Substitutions in a minibinder against the transposase InsK

The target was InsK, a bacterial insertion-sequence transposase, represented by a sequence that may cover only one domain. Its binding site comprised two helical stretches and the loop between them, with hydrophobic side chains bordered by charged ones. All structures and outcomes below were predictions, with no experimental measurements behind them.

Target sequence: MGRKPRTRLKRTPIEGGKRERRKTEIVQELMTEFSLDLLLKAIKLARWTYYYHLKQLDKTDKDQELKAEIQSIFIEHKGNYGYRRIYLELRNRGYLVNHKRVQGLMKVLNLQAKMRQKRK

Starting design, a 66-residue minibinder: PSPEEIAREALRRARKYQRILEEALEKAKRGDASPRIRRIIAISTEEYIRALITIINYKLAQDENQ

Modelled complex:
């Protein structure tokens, strides 16, 4: 399983995902009130296909929201917080993340804690 | 009737048959597996699925119009 690269810059798979993704979103909305098993039967969507699209939606949204929150905390504390303190602050704000994920996202965002800054 | 009215009626039917199905399944759990209870389960499941199809198709069609 672990086929890594789609051709990153040369071609994007466009095939069929928009309608399947939309069906997944509709099921996710309706499952708060109605049976998931019957919803999937109604739209003839296999469970593994539904969970695959749900995972893709959740991963994209969570990464963007979490990155934004990390940047906000970093700026709020003037770049003095390392990943451990940002992790604690995220936990205080109700995010369920581990410190390794915070460390990795800060690396992606190119954020590093700085020494105390002097005023003017 | 308009598509919105059809969808609202489908939503009401989905809720109705969901309740009927849940009650019948609860009776079956308590040991009432009579032919009457089995028929109610089959019919309410079918009607529930039909109503869900109508709701889903309405939501998909709205996206195409936008």

The binder's first helix initially lay against target Glu33 and Phe34. Its second helix spanned the site, from target Leu38 and Ala42 past Leu30 and Ile26 to Arg22. Each step modified the best design so far and was compared with it, and substitutions were carried forward only where stated.

Step 1 introduced Arg15Asn in the first helix, where the arginine had rested against target Glu33 and Phe34 and formed a salt bridge with the glutamate. The computed outcome was negative for binding. The variant could not be placed reliably on the target, but a short, neutral amide would presumably lack both the reach and the charge for that pairing.

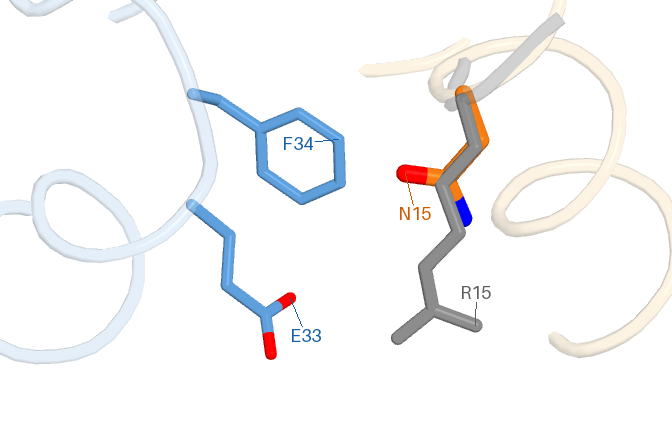
Arg15Asn beside target Glu33 and Phe34, with the old side chain in gray, the new one in orange and target residues in blue. Here and below, any dashes link polar atoms that lie close in one sampled model; the text goes by what most predictions agree on, which may be fewer bonds.

Step 2 made Arg19Lys at a position in the binder's first helix that had no consistent contact with the target. Under this variant, the predicted interaction was essentially unaffected. The lysine likewise found no steady partner and preserved the positive charge.

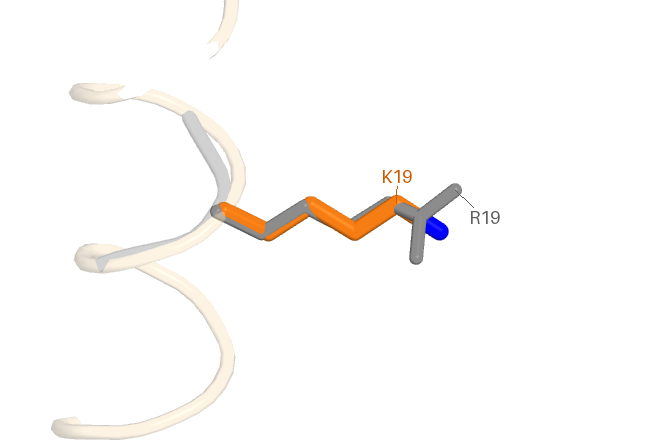
Arg19Lys on the binder, with no target residue near enough to be drawn.

Step 3 combined Ala14Ile + Leu60Thr. The alanine had touched target Phe34, and the leucine target Lys23 and Ile26. After these substitutions, the binder showed a large loss in predicted affinity. No dependable complex emerged. Isoleucine may have crowded the aromatic ring, or the smaller, polar threonine may have weakened hydrophobic packing, but the effects were not separated.

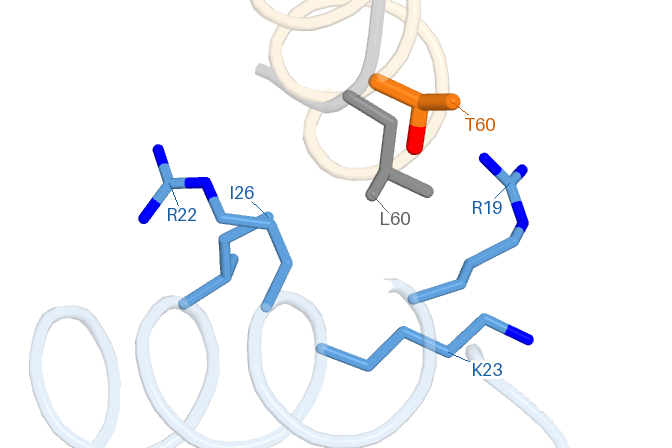
Leu60Thr, overlaid on the earlier complex, near target Arg19, Arg22, Lys23 and Ile26.

Step 4 paired Arg15Leu + Ile55Met, replacing the salt-bridge partner of target Glu33 and a side chain that lay against target Leu30. Incorporating both was predicted to reduce affinity sharply. The binding geometry was left uncertain. Like asparagine in step 1, leucine could not pair with the glutamate, which suggested a shared cause, although the flexible methionine may also have contributed.

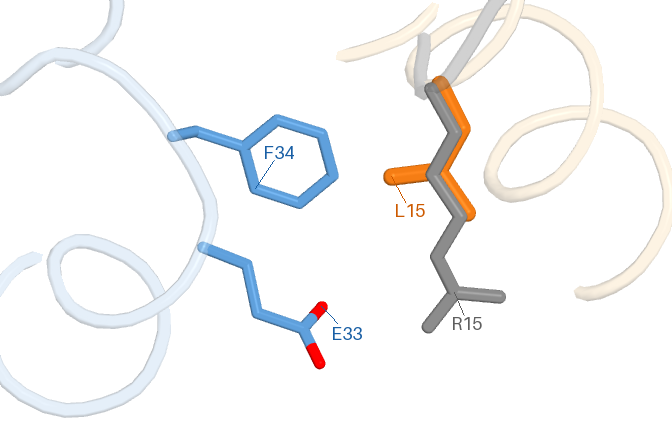
Arg15Leu beside target Glu33 and Phe34.

Step 5 tested Gln18Leu, where the glutamine had formed a hydrogen bond to the backbone of target Glu33. In the model, this substitution within the binding region disfavored binding. No reliable arrangement was obtained, and a likely reason was that a hydrocarbon side chain could not supply that bond.

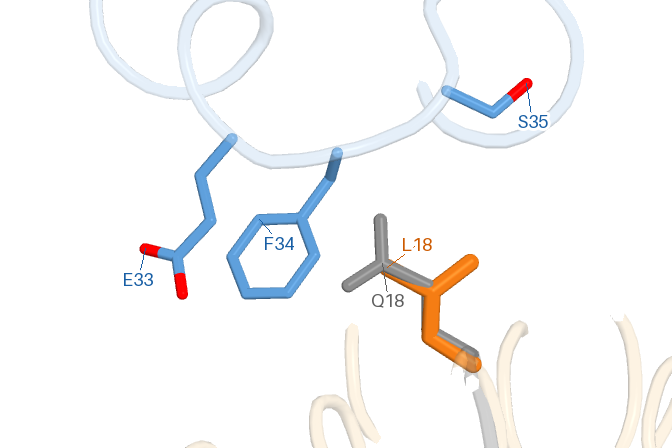
Gln18Leu, overlaid on the earlier complex, near target Glu33, Phe34 and Ser35.

Step 6 placed Leu52Phe + Ile53Thr in the second helix. The leucine had sat among target Phe34, Leu38 and Leu39, and the isoleucine against target Ala42. Computed against the best design so far, the pair was negative for binding. Its contacts could not be assigned with confidence. Either a bulky ring or a polar hydroxyl might have fitted this hydrophobic patch poorly.

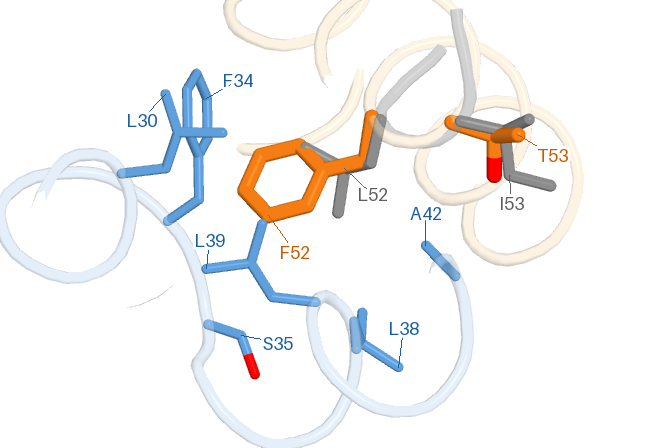
Leu52Phe + Ile53Thr, overlaid on the earlier complex, near target Phe34, Leu38, Leu39 and Ala42.

Step 7 introduced Tyr48Phe + Lys59Ala. The tyrosine had contacted target Phe34 and Leu38 and hydrogen-bonded to the backbone of target Ser35. The lysine had lain along target Ile26 and Leu30 and formed a salt bridge with target Glu29. Under this variant, the modelled interaction was disfavored. The binder had no well-defined placement, perhaps because the tyrosine hydroxyl, the lysine side chain or both had helped to orient it.

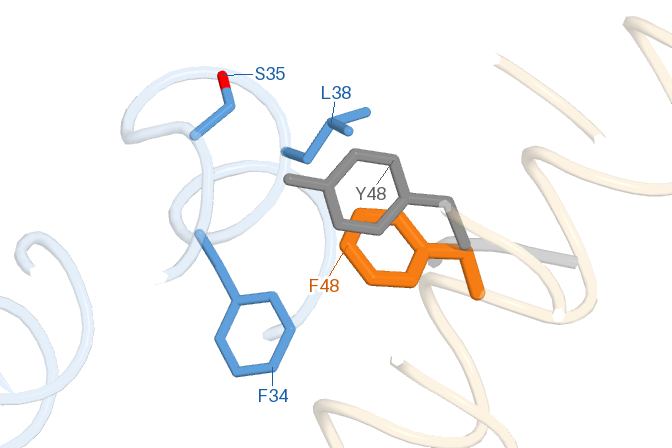
Tyr48Phe beside target Phe34, Ser35 and Leu38.

Step 8 made Asp63Asn near the end of the second helix, where the aspartate had touched target Arg22 and formed a salt bridge with it. After this substitution, the binder showed a gain in predicted affinity, and it was carried forward. Asparagine stayed against the arginine without the salt bridge. Binder Ile56 exchanged its contact with target Ile26 for one with Ala42, and binder Leu60 lost contact with target Lys23. Releasing the charge pair may have let the helix settle differently, although the contacts alone did not explain the gain.

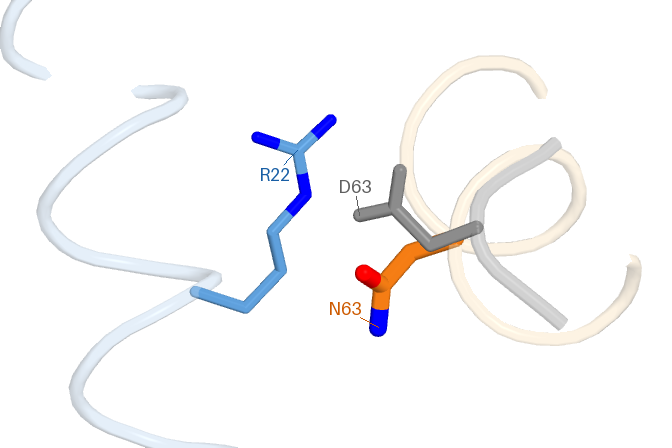
Asp63Asn beside target Arg22.

Step 9 tested Lys59Leu, replacing the lysine that covered target Ile26 and Leu30 and paired with target Glu29. Incorporating it reduced the computed affinity. Leucine kept both hydrophobic contacts but lost the salt bridge, suggesting that the charged tip had added something useful to the packing.

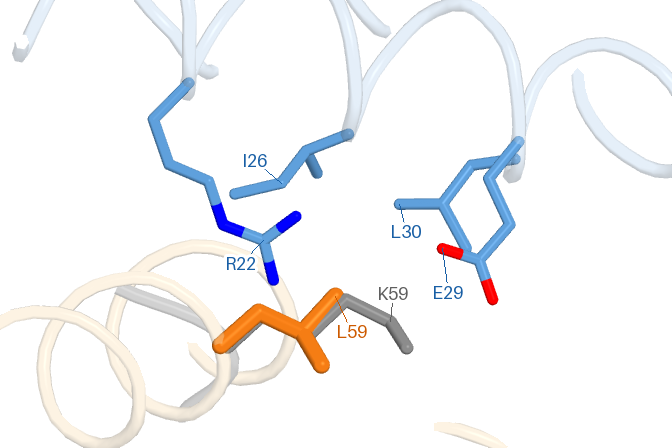
Lys59Leu near target Arg22, Ile26, Glu29 and Leu30.

Step 10 combined Gln18Lys + Ile49Leu. The glutamine had hydrogen-bonded to the backbone of target Glu33, while the isoleucine by then touched target Leu38, Lys41 and Ala42. Together, these interface substitutions favored predicted binding, and both were kept. Lysine preserved the hydrogen bond, which leucine at that position could not have made, and its charge may have suited the nearby glutamate. Binder Leu49 retained only the contacts with target Lys41 and Ala42. Neither substitution could be credited alone.

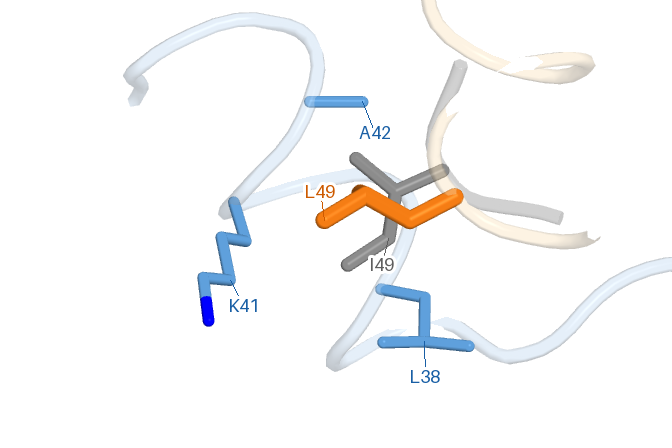
Ile49Leu beside target Leu38, Lys41 and Ala42.

Step 11 introduced Ala14Val + Ile55Glu at positions that had touched target Phe34 and Leu30, respectively. The computed outcome was strongly negative for binding. No trustworthy complex was found. A carboxylate would probably be costly to bury against leucine, and a branched residue at binder position 14 may have crowded the phenylalanine, as proposed for step 3.

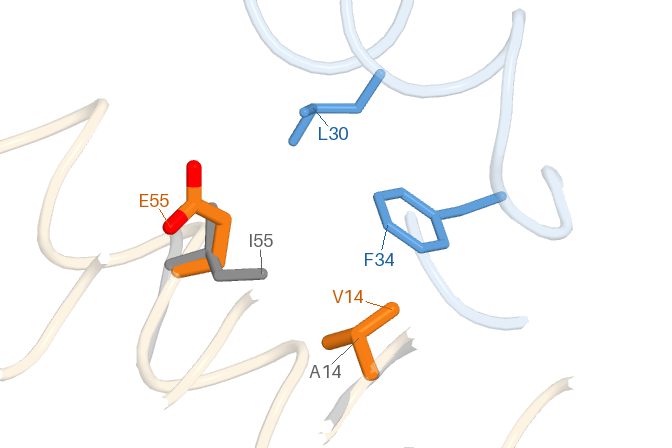
Ala14Val + Ile55Glu, overlaid on the earlier complex, near target Leu30 and Phe34.

Step 12 made Asn57Gln at a second-helix position with no persistent target contact. Under this variant, the interaction was predicted to be about the same. The longer amide also made no lasting contact, which probably accounted for the result.

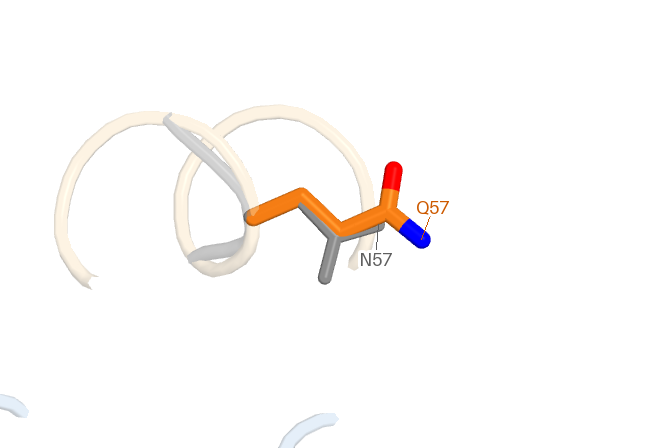
Asn57Gln, with no target residue near enough to be drawn.

Step 13 tested Arg12Lys in the first helix, where the arginine had no regular partner on the target. After the exchange, predicted affinity was roughly at parity with the best design so far. Lysine kept the charge and likewise did not engage the target steadily.

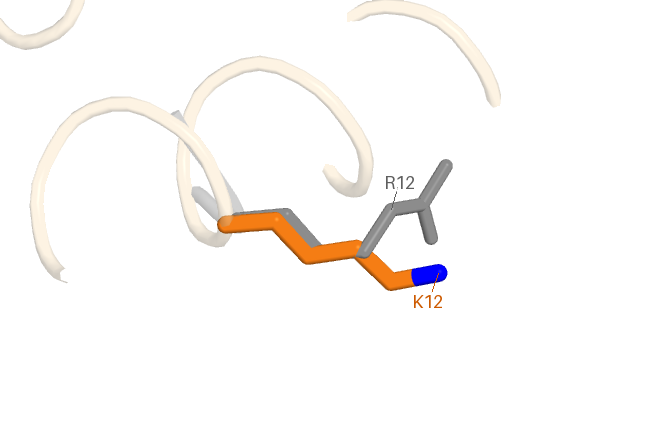
Arg12Lys, with no target residue within drawing range.

Step 14 paired Leu52Lys + Lys59His. The leucine had nestled among target Phe34, Leu38 and Leu39, and the lysine had engaged target Ile26, Glu29 and Leu30. Incorporating the pair greatly reduced modelled affinity. The binder could not be positioned reliably. A charge in the middle of the hydrophobic patch was a plausible cause, though the histidine may have added to the loss.

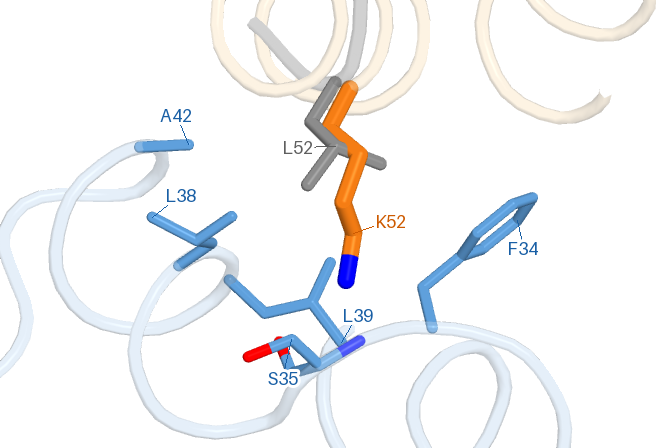
Leu52Lys, overlaid on the earlier complex, near target Phe34, Leu38, Leu39 and Ala42.

Step 15 introduced Tyr48Met + Leu52Phe. The tyrosine had lain against target Phe34, Ser35 and Leu38, hydrogen-bonding to the serine backbone, and the leucine against target Phe34, Leu38 and Leu39. These changes within the binding region disfavored binding in the prediction. Methionine touched only target Leu38, whereas phenylalanine kept the leucine's partners and added target Ala42. Packing also shifted at binder Lys18, Leu49, Ile56 and Lys59. The lost hold on the loop or the accommodation of a larger ring could have been responsible.

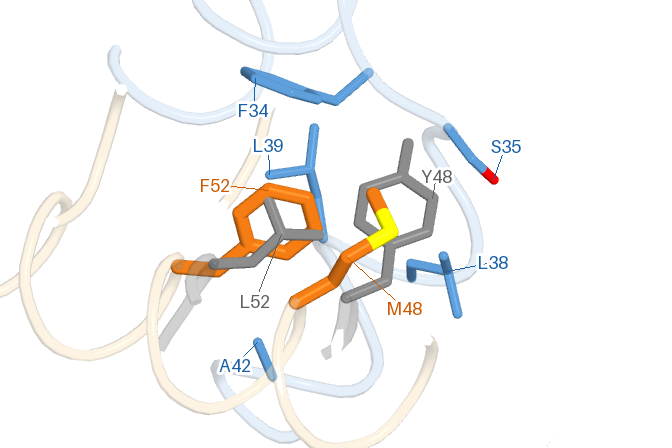
Tyr48Met + Leu52Phe near target Phe34, Ser35, Leu38, Leu39 and Ala42.

Step 16 combined Thr45Lys + Ile56Val. The threonine had made no stable contact, and the isoleucine had touched target Ala42 and Ile43. Computed against the best design so far, the pair was positive for binding and was carried forward. Lysine reached target Leu38, presumably through its long aliphatic stem. Valine kept both of the isoleucine's contacts, and binder Leu60 gained one with target Ile43. The added reach, a closer fit around the smaller valine or both may have helped.

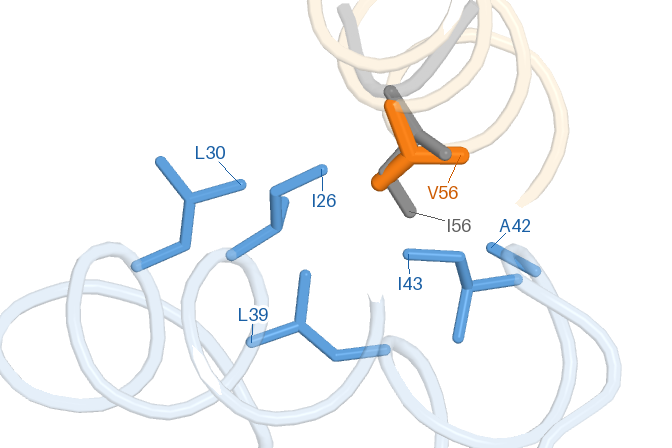
Ile56Val near target Ile26, Leu30, Leu39, Ala42 and Ile43.

Step 17 tested Leu52Ile + Asn63Asp. The leucine had contacted target Phe34, Leu38 and Leu39, and the asparagine by then both touched and hydrogen-bonded to target Arg22. Under this variant, the predicted interaction was disfavored. Isoleucine traded target Leu38 for Ala42, and aspartate restored the salt bridge. Binder Leu49 replaced Lys45 against target Leu38, and binder Tyr48 lost its packing against target Ser35. The result agreed with the preference for asparagine in step 8, although isoleucine's different branching may also have mattered.

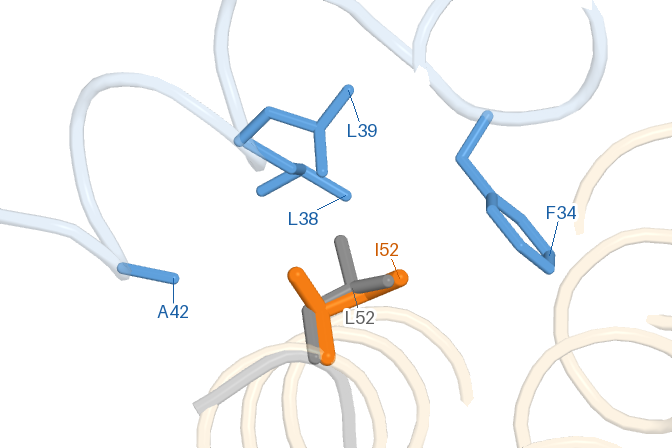
Leu52Ile among target Phe34, Leu38, Leu39 and Ala42.

Step 18 made Lys59His + Asn63Gln, replacing the lysine that engaged target Ile26, Glu29 and Leu30 and the asparagine bonded to target Arg22. Incorporating both did not appreciably alter predicted affinity. Histidine kept only target Ile26, while glutamine lost the hydrogen bond but touched both target Arg22 and Ile26. That added packing may have offset the losses, so the salt bridge to target Glu29 appeared dispensable in this setting.

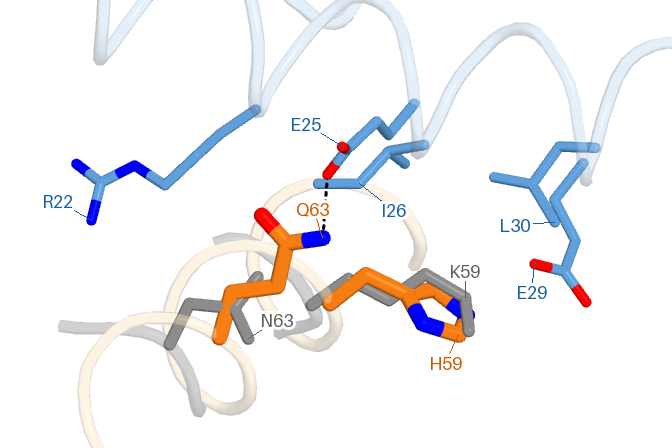
Lys59His + Asn63Gln near target Arg22, Glu25, Ile26, Glu29 and Leu30.

The best design overall came from step 16 and carried Gln18Lys + Thr45Lys + Ile49Leu + Ile56Val + Asp63Asn. Its predicted binding was far better than that of the starting design, and its interface was modelled with confidence.

Final design: PSPEEIAREALRRARKYKRILEEALEKAKRGDASPRIRRIIAISKEEYLRALITIVNYKLAQNENQ

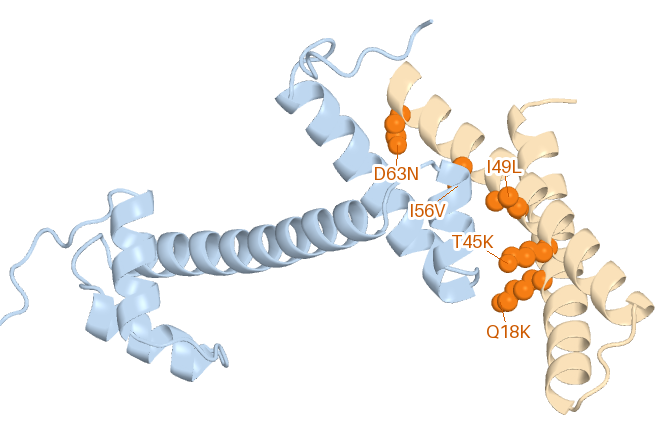
The final complex, with the target in pale blue, the binder in pale orange and side chains that differ from the start as orange spheres.

Taken together, the predictions favored a hydrophobic second-helix face spanning target Ile26, Leu30, Phe34, Leu38, Leu39, Ala42 and Ile43. On the binder, Leu52 lay at its center, supported by Leu49, Ile53, Val56 and Leu60, with Lys45 at the edge and Leu11 and the small Ala14 meeting target Phe34 from the first helix. Around this face they favored binder Arg15 paired with target Glu33, a hydrogen-bond donor such as binder Lys18 at that residue's backbone, and binder Tyr48 at the backbone of target Ser35. A neutral amide was preferred to aspartate at binder position 63, and lysine to leucine at 59, where histidine was tolerated alongside Gln63.

The predictions disfavored designs that removed the polar groups at binder positions 15, 18 or 48, enlarged Ala14, replaced Leu52, or put polar side chains at 53, 55 or 60, although only the effects at 15 and 18 were seen in isolation. Conservative substitutions outside the interface, at binder positions 12, 19 and 57, made little predicted difference.